The surface that this minibinder covered, on a toxin from Bacteroidota, was made of an exposed beta strand and the helices beside it, with acidic and basic side chains surrounding a small nonpolar patch. The target sequence may represent just one domain of the toxin. All structures and binding effects described here came from computation, and none was measured.

Target sequence: MKYEFTTTDDFDKEFKSLRKKYKTLNDDLKKLMSAIENGKDGGVDLGGGFKKIRMKITAKNKGKSGGARVITYETIVNIEEMLVSFVSIYDKSEYENINIDILKDNLGV

Starting binder, 75 residues long: MSEDFKNKLEVMLGLFLDARDAGEPPPYQRPSEKDINNPDFQYLQSLQDQERKDGTITKEQLIQKIIDFIESKLQ

Predicted structure:
């Protein structure tokens, strides 16, 4: 399975904001991309192609449970290709819930 | 340039700078539906295709070309 990645405008803004707090975030996201490609992301299926994945924020020194949550939307492009869209990222300590119906509306799915 | 596209370039620049500094493969980016007609993103995609599909530039050359282009746009 070949993976390609893209980001939504909402993710870009949220990532940039969180990066100001945590200077390791570029490396942390690259590690998450590698984990997704290797099938080791540990993500929870939210239905409809959406997943919630725990991402370590290395600068927080709290492990994955105290790090960020990343919402992805997965599309099978063909039998050999998967597109993963990074839809949202947030610090778990600041947010508890996500409304998948809103995310579906924003993506037009 | 829109603020949304500026944010996207800044995220992309950060990922590519980190990959260069770490000696890692390019963190390939695909345009979203909103960006597919943006000439700057079309150019960035063409650079990635030159390395990934055509093999006419190396992975290291791709990374530096992406960085150089984005830095010039954000200047």
């Amino acid at each position: 399975m070949k993976y390609e990645f893209t980001t939504t405008d909402d993710f870009d803004k949220e990532f940039k904001s969180l990066r100001k707090k945590y200077k390791t975030l570029n490396d942390d996201l690259k590690k998450l991309m590698s984990a997704i490609e290797n099938g080791k992301d540990g993500g929870v299926d939210l239905g409809g192609g959406f997943k919630k994945i725990r991402m370590k924020i290395t600068a927080k020194n709290k492990g994955k449970s105290g790090g960020a949550r990343v919402i992805t939307y997965e599309t099978i492009v063909n039998i050999e290709e998967m597109l993963v869209s990074f839809v949202s990222i947030y610090d778990k300590s600041e947010y508890e819930n996500i409304n998948i119906d809103i995310l579906k509306d924003n993506l037009g799915v | 340039m829109s603020e949304d596209f500026k944010n996207k370039l800044e995220v992309m620049l950060g990922l590519f700078l980190d990959a260069r500094d770490a000696g890692e493969p390019p963190p390939y980016q695909r345009p979203s539906e909103k960006d597919i007609n943006n000439p700057d993103f079309q150019y960035l995609q063409s650079l990635q295709d030159q390395e990934r599909k055509d093999g006419t530039i190396t992975k290291e050359q791709l990374i530096q070309k992406i960085i150089d282009f984005i830095e010039s746009k954000l200047q």

In the starting model, the binder's first helix lay across the target's helices, with binder V11 against target D12 and F15, and binder L15 against target N26 and L29. A short binder strand paired with the target's backbone at F5. Each mutant was made from the running best, initially this design, and compared with it.

Changing R to D at position 30, in the binder's strand, was predicted to impair binding. The arginine had formed a salt bridge with target E4 and rested on L83, while its backbone hydrogen-bonded to target F5 and T6. The mutant could not be placed reliably on the target. Aspartate is short and shares the charge of E4, so it probably replaced neither side-chain contact.

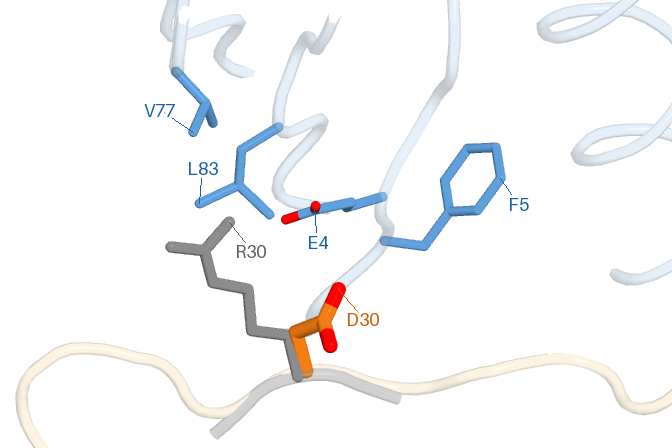
R to D at binder position 30 near target E4, F5, V77 and L83, with the old side chain gray, the new one orange and target residues blue. Throughout, dashed lines are the polar contacts of just the one model drawn; only those that persist from model to model count as bonds in the text.

With E to R at position 10, in the first helix, the modelled interface deteriorated sharply. The glutamate had lain against target K16 in a salt bridge. No dependable bound arrangement emerged for the mutant, plausibly because an attraction had become a repulsion between positive charges.

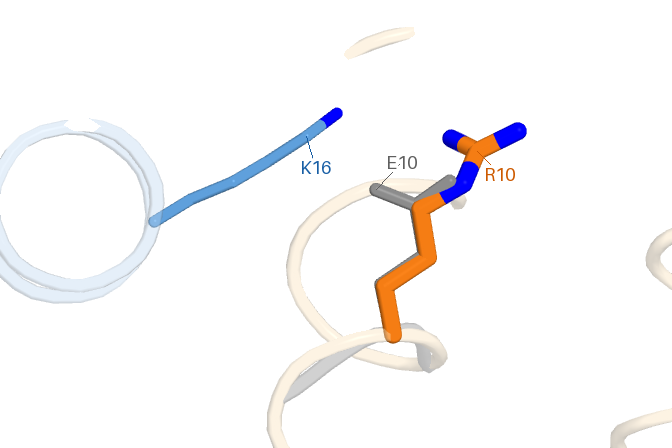
E to R at binder position 10, beside target K16.

P to Q at position 27, in the loop before the strand, made the modelled interaction much stronger. Proline had only grazed target M33. Glutamine lay against target F5, K30 and M33 and hydrogen-bonded to K30 and S34, suggesting that its reach and polar tip suited this border between nonpolar and polar surface. Elsewhere, binder L15 traded target N26 for M33, the backbone of binder P25 bonded to target K30, and binder K8 gained a salt bridge with target D9, while binder D18 lost its bridge to K30. This mutant became the running best.

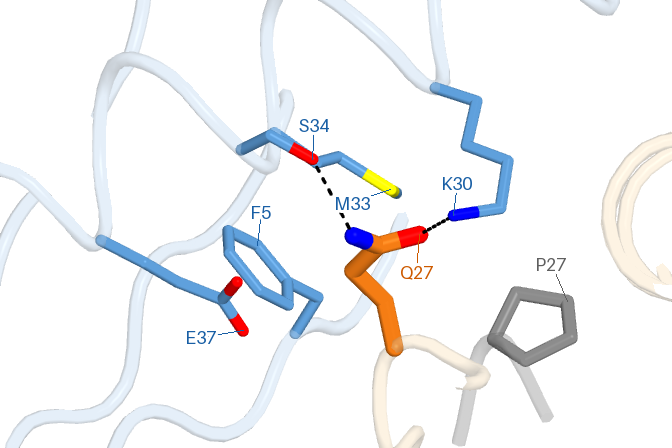
P to Q at binder position 27, among target F5, K30, M33, S34 and E37.

D to Y at position 18, in the first helix, was predicted to impair binding severely. The aspartate had touched target D27 and K30, despite sharing the charge of D27. Tyrosine removed that charge, yet left the binder without a convincing placement. Its ring may have been too bulky for so close an approach.

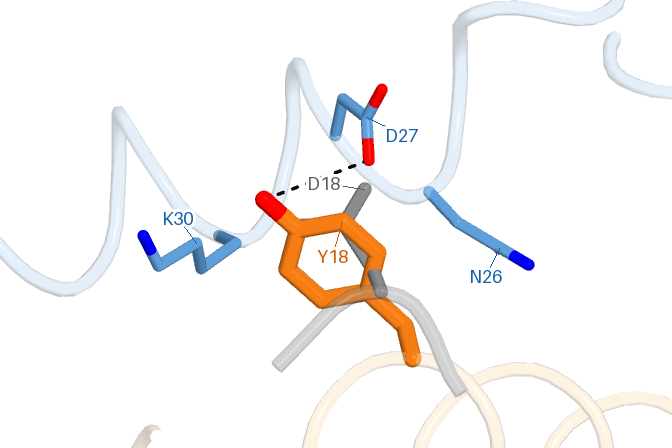
D to Y at binder position 18, near target N26, D27 and K30.

After E to N at position 10, the modelled interaction got much weaker. The salt bridge with target K16 disappeared, asparagine found no lasting partner, and binder D18 lost contact with target K30. Since even a neutral replacement was costly, the negative charge itself seemed to matter.

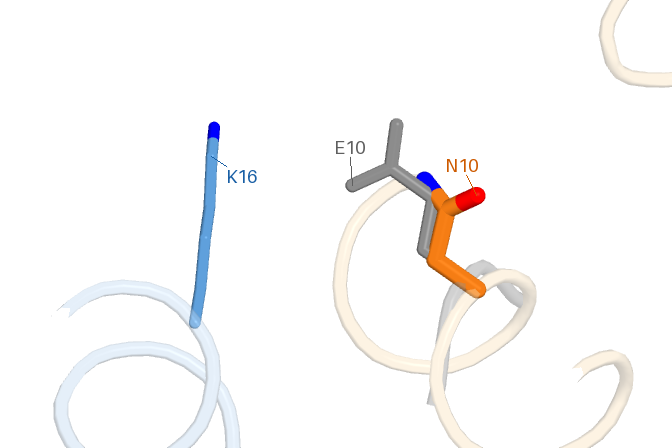
E to N at binder position 10, with target K16.

Mutating K to A at position 34, in the loop after the strand, caused the modelled interface to deteriorate greatly. Lysine had leaned on target D9 and formed a salt bridge with it, whereas alanine made no consistent contact. A methyl group offers neither reach nor charge, which likely explained the loss.

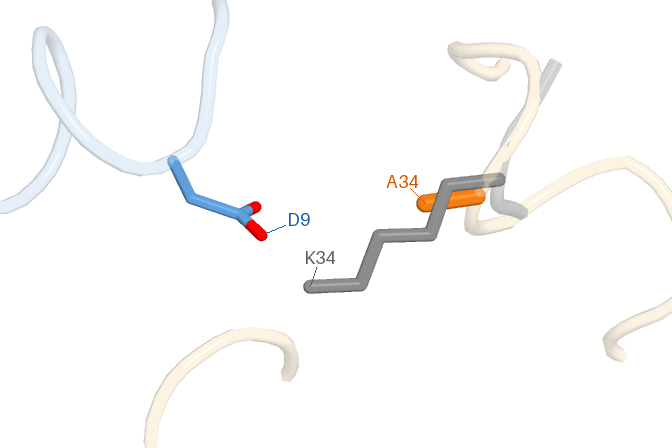
K to A at binder position 34, with target D9.

R to V at position 30 left the modelled interaction far weaker. Valine, a good strand former, kept the backbone bonds to target F5 and T6 and still touched E4, but lost the salt bridge with E4 and the contacts with target V77 and L83. Binder K8 also lost its bridge to target D9 and its packing against D12. Strand pairing alone was apparently not enough without arginine's long, charged side chain.

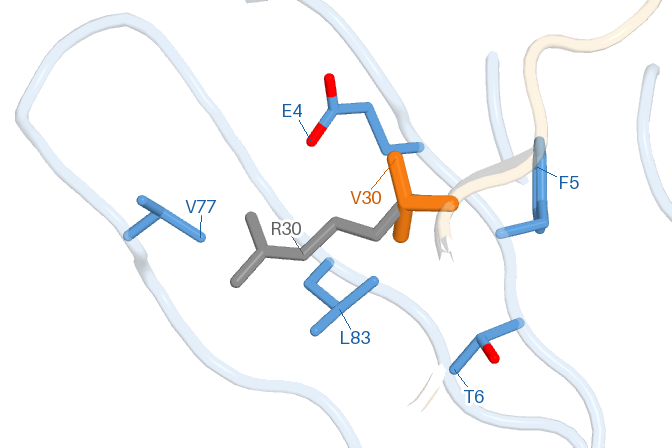
R to V at binder position 30, near target E4, F5, T6, V77 and L83.

One mutant combined D to N at position 4, V to K at position 11 and Y to W at position 28, and the modelled interface deteriorated badly. Beforehand, binder D4 had touched target D9 and paired with K13, binder V11 had sat against target D12 and F15, and binder Y28 had bonded through its backbone to target F5. The mutant's placement was too uncertain to read new contacts. A charge beside F15 was a possible cause, but the mutations could not be separated.

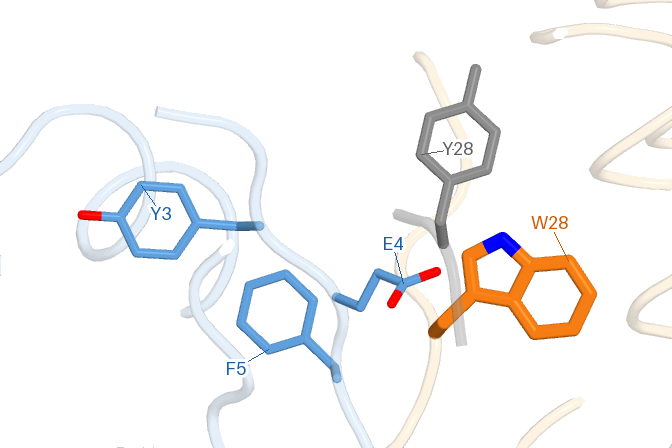
Y to W at binder position 28, near target Y3, E4 and F5.

Y to K at position 28, in the strand, was predicted to impair binding greatly. Lysine preserved the backbone bond to target F5 and even added a salt bridge with target E4. However, binder L15 came away from target K30 and M33, and binder D18 from K30. Those losses along the helix may have outweighed the new charge pair.

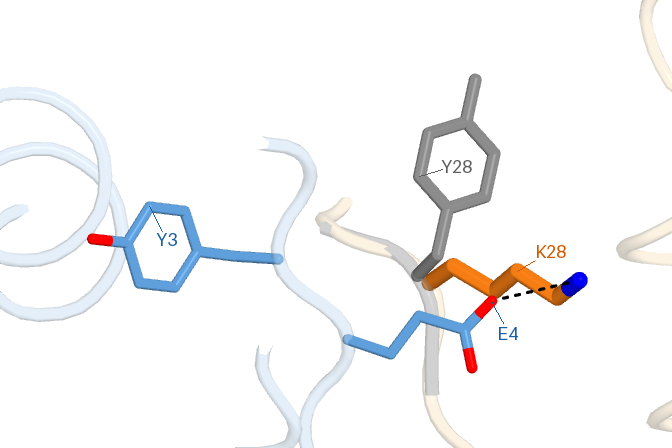
Y to K at binder position 28, beside target Y3 and E4.

With A to G at position 19, the modelled interaction became much weaker. Alanine's methyl group had rested against target K30, and the glycine mutant had no well-defined bound position. Glycine removes that group and tends to destabilize helices, so either effect could have contributed.

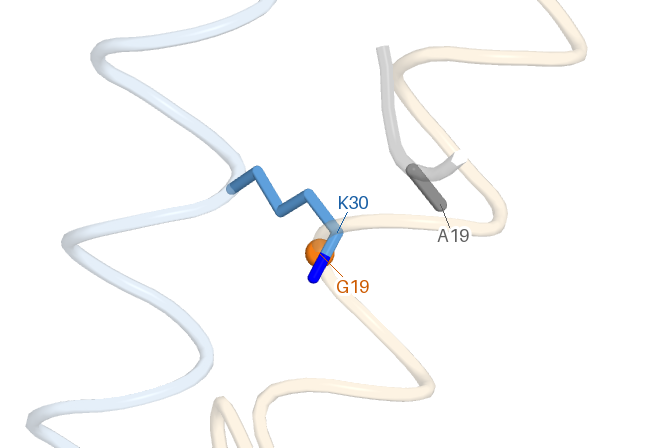
A to G at binder position 19, beside target K30.

S to P at position 32, in the loop just past the strand, was predicted to improve binding. Serine had only brushed target T6, and proline only brushed T6 and T7, while binder K34 lost its packing against target D9. The contacts did not explain the gain. The mutation joined Q27 in the running best.

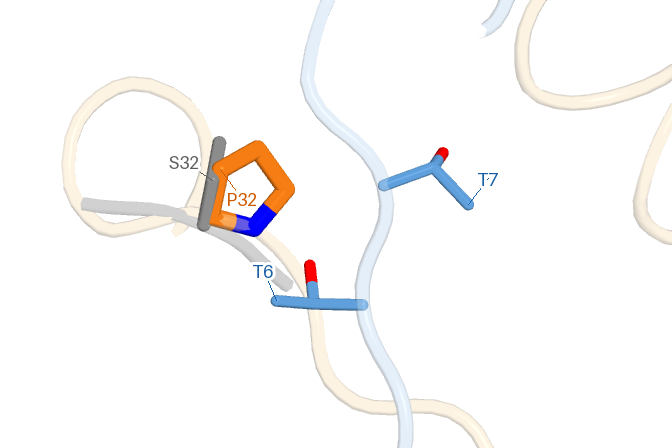
S to P at binder position 32, near target T6 and T7.

A to K at position 22, late in the first helix, left the modelled interface essentially unchanged. Alanine had made no regular contact, whereas lysine reached target D27 and formed a salt bridge. Meanwhile binder E3 lost its bridge to target K16, perhaps offsetting the gain. The running best stayed as it was.

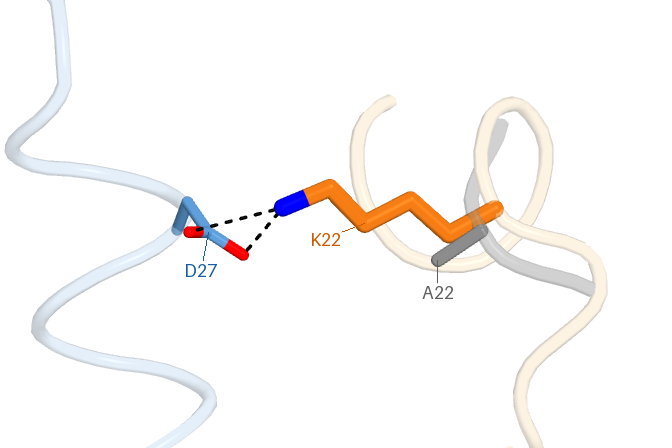
A to K at binder position 22, beside target D27.

Together, D to L at position 4, E to F at position 10 and R to S at position 30 made the modelled interaction far weaker. The old side chains had contacted target D9, K16, and E4 with L83, respectively, and no trustworthy complex was obtained without them. Removing the salt bridges to K16 and E4 fitted the earlier single mutants, although no one mutation could be blamed here.

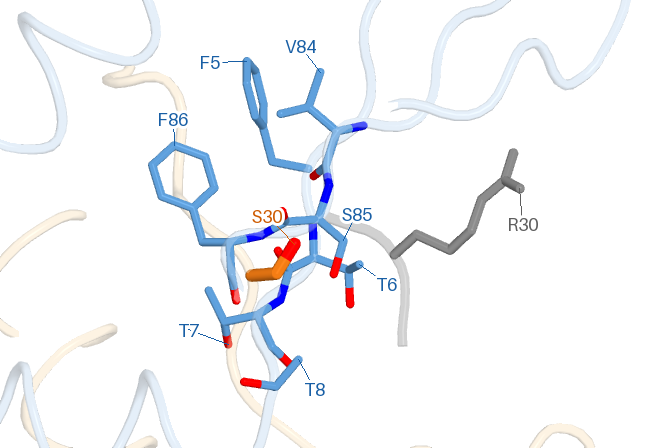
R to S at binder position 30, with target F5 through T8 and V84 through F86.

When V was changed to R at position 11, in the first helix, the modelled interface deteriorated markedly. Valine had nestled against target D12 and F15. Arginine still touched F15, hydrogen-bonded to target T7 and formed a salt bridge with D12, but binder A19 and P25 both lost their hold on target K30. The larger residue may have shifted the helix, and burying its charge may also have been costly.

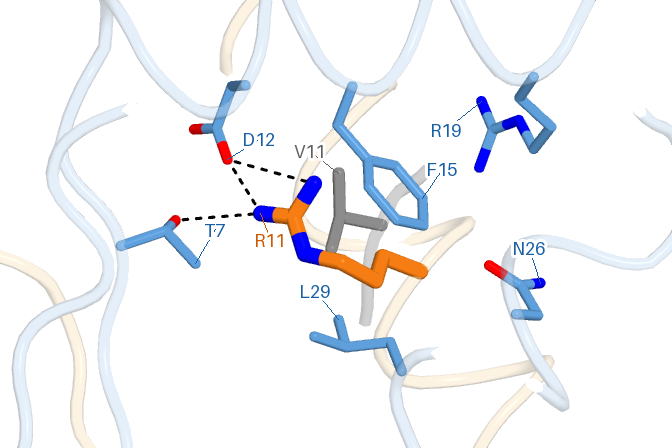
V to R at binder position 11, among target T7, D12, F15, R19, N26 and L29.

D to P at position 18 was predicted to impair binding heavily. Where aspartate had contacted target D27 and K30, proline gave no reliable bound structure. It lacks the backbone hydrogen that a helix uses for bonding, and it probably distorted this stretch.

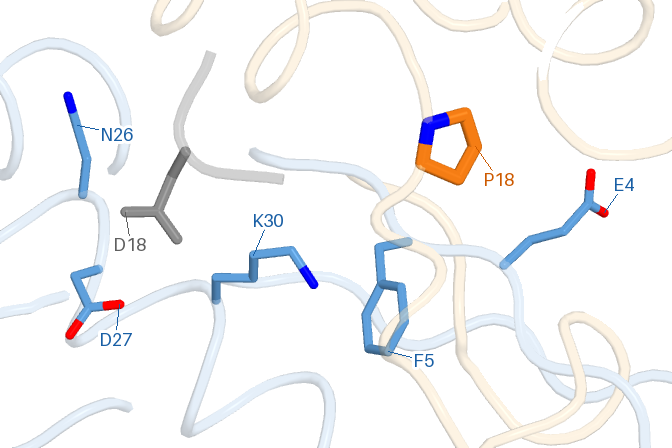
D to P at binder position 18, with target E4, F5, N26, D27 and K30.

With D to S at position 18, A to K at position 22 and Q to M at position 29 combined, the modelled interface improved. Serine kept the contacts with target D27 and K30 and replaced a like-charge pairing with a hydrogen bond to D27. Lysine touched D27, which alanine had not steadily reached. In the strand, methionine settled against target F5, where glutamine had only skimmed F5 and M33. Binder Q27 also gained a hydrogen bond to target E37 and lost its packing against K30. As the lysine had been neutral alone, relieved repulsion and better nonpolar contact were plausible causes, but neither was isolated. All three mutations entered the running best.

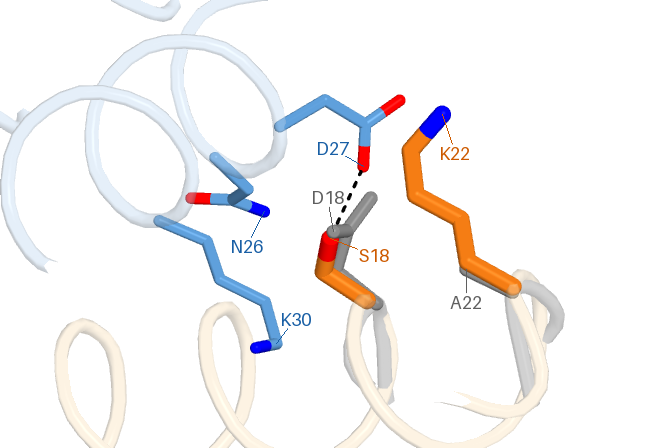
D to S at binder position 18 and A to K at position 22, near target N26, D27 and K30.

E to D at position 10 made little difference to the modelled interaction. Glutamate had paired with target K16, while aspartate lay against K16 and formed its salt bridge with target R19. Alongside the arginine and asparagine mutants, this suggested that the basic patch needed an acid but accepted either length. The mutation was not carried forward.

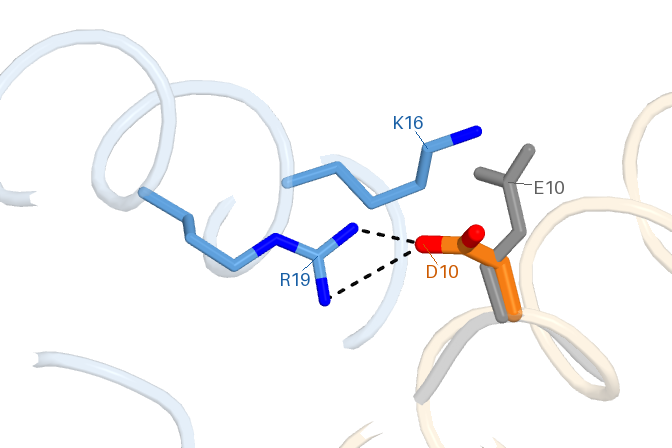
E to D at binder position 10, near target K16 and R19.

After D to R at position 4, early in the first helix, predicted binding was about the same. Both residues touched target D9, and arginine turned a like-charge pairing into a salt bridge. The contacts did not show why this brought no gain, though water can screen charge pairs at an interface's rim. The running best kept its aspartate.

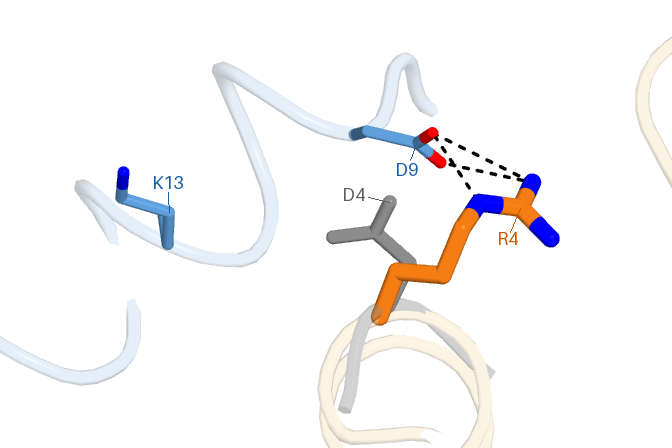
D to R at binder position 4, near target D9 and K13.

P to L at position 32 left the modelled interface about as good as before. Leucine rested on target T8, in place of proline's faint contact with T6 and T7, while binder K8 lost a hydrogen bond to T7. Because leucine did as well, proline's rigidity alone was unlikely to explain the earlier gain over serine. Proline was retained.

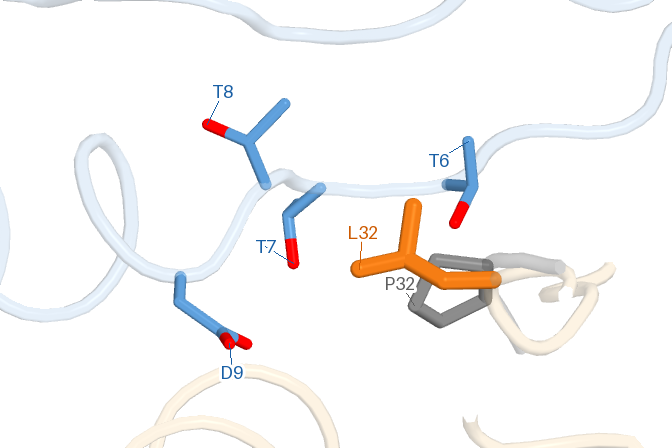
P to L at binder position 32, near target T6, T7, T8 and D9.

The best design overall carried D to S at position 18, A to K at position 22, P to Q at position 27, Q to M at position 29 and S to P at position 32. Its modelled interaction was far stronger than that of the starting design, and its interface was predicted with confidence.

Final sequence: MSEDFKNKLEVMLGLFLSARDKGEPPQYMRPPEKDINNPDFQYLQSLQDQERKDGTITKEQLIQKIIDFIESKLQ

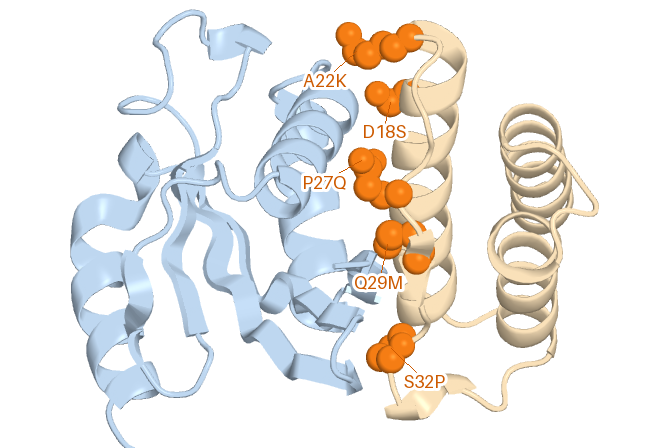
The whole final complex, with the target pale blue, the binder pale orange and the side chains that differ from the start as orange spheres.

Taken together, the predictions favored a binder that paired its strand with the target's backbone at F5 and T6 and matched the surrounding charges. That meant arginine at binder position 30 for target E4 and L83, an acid at position 10 for target K16 or R19, and lysine at position 34 for target D9. The largest predicted gain came from glutamine at position 27, which covered target F5 and M33 while hydrogen-bonding to the neighboring helix. Along the binder's first helix, the models favored compact nonpolar residues at positions 11 and 19, with L15 seated on the target, and a small polar residue at position 18. Serine there was favored as part of a set with lysine at 22 and methionine at 29, and position 32 accepted proline or leucine.

The predictions argued against removing or reversing the key charges, placing bulky residues at positions 11 or 18, exchanging Y28 for lysine, or putting glycine or proline into the contacting helix. New salt bridges from single mutations at positions 4, 11, 22 and 28 brought no predicted gain, so the models favored preserving the fit around target F5, K30 and M33 over adding charge pairs.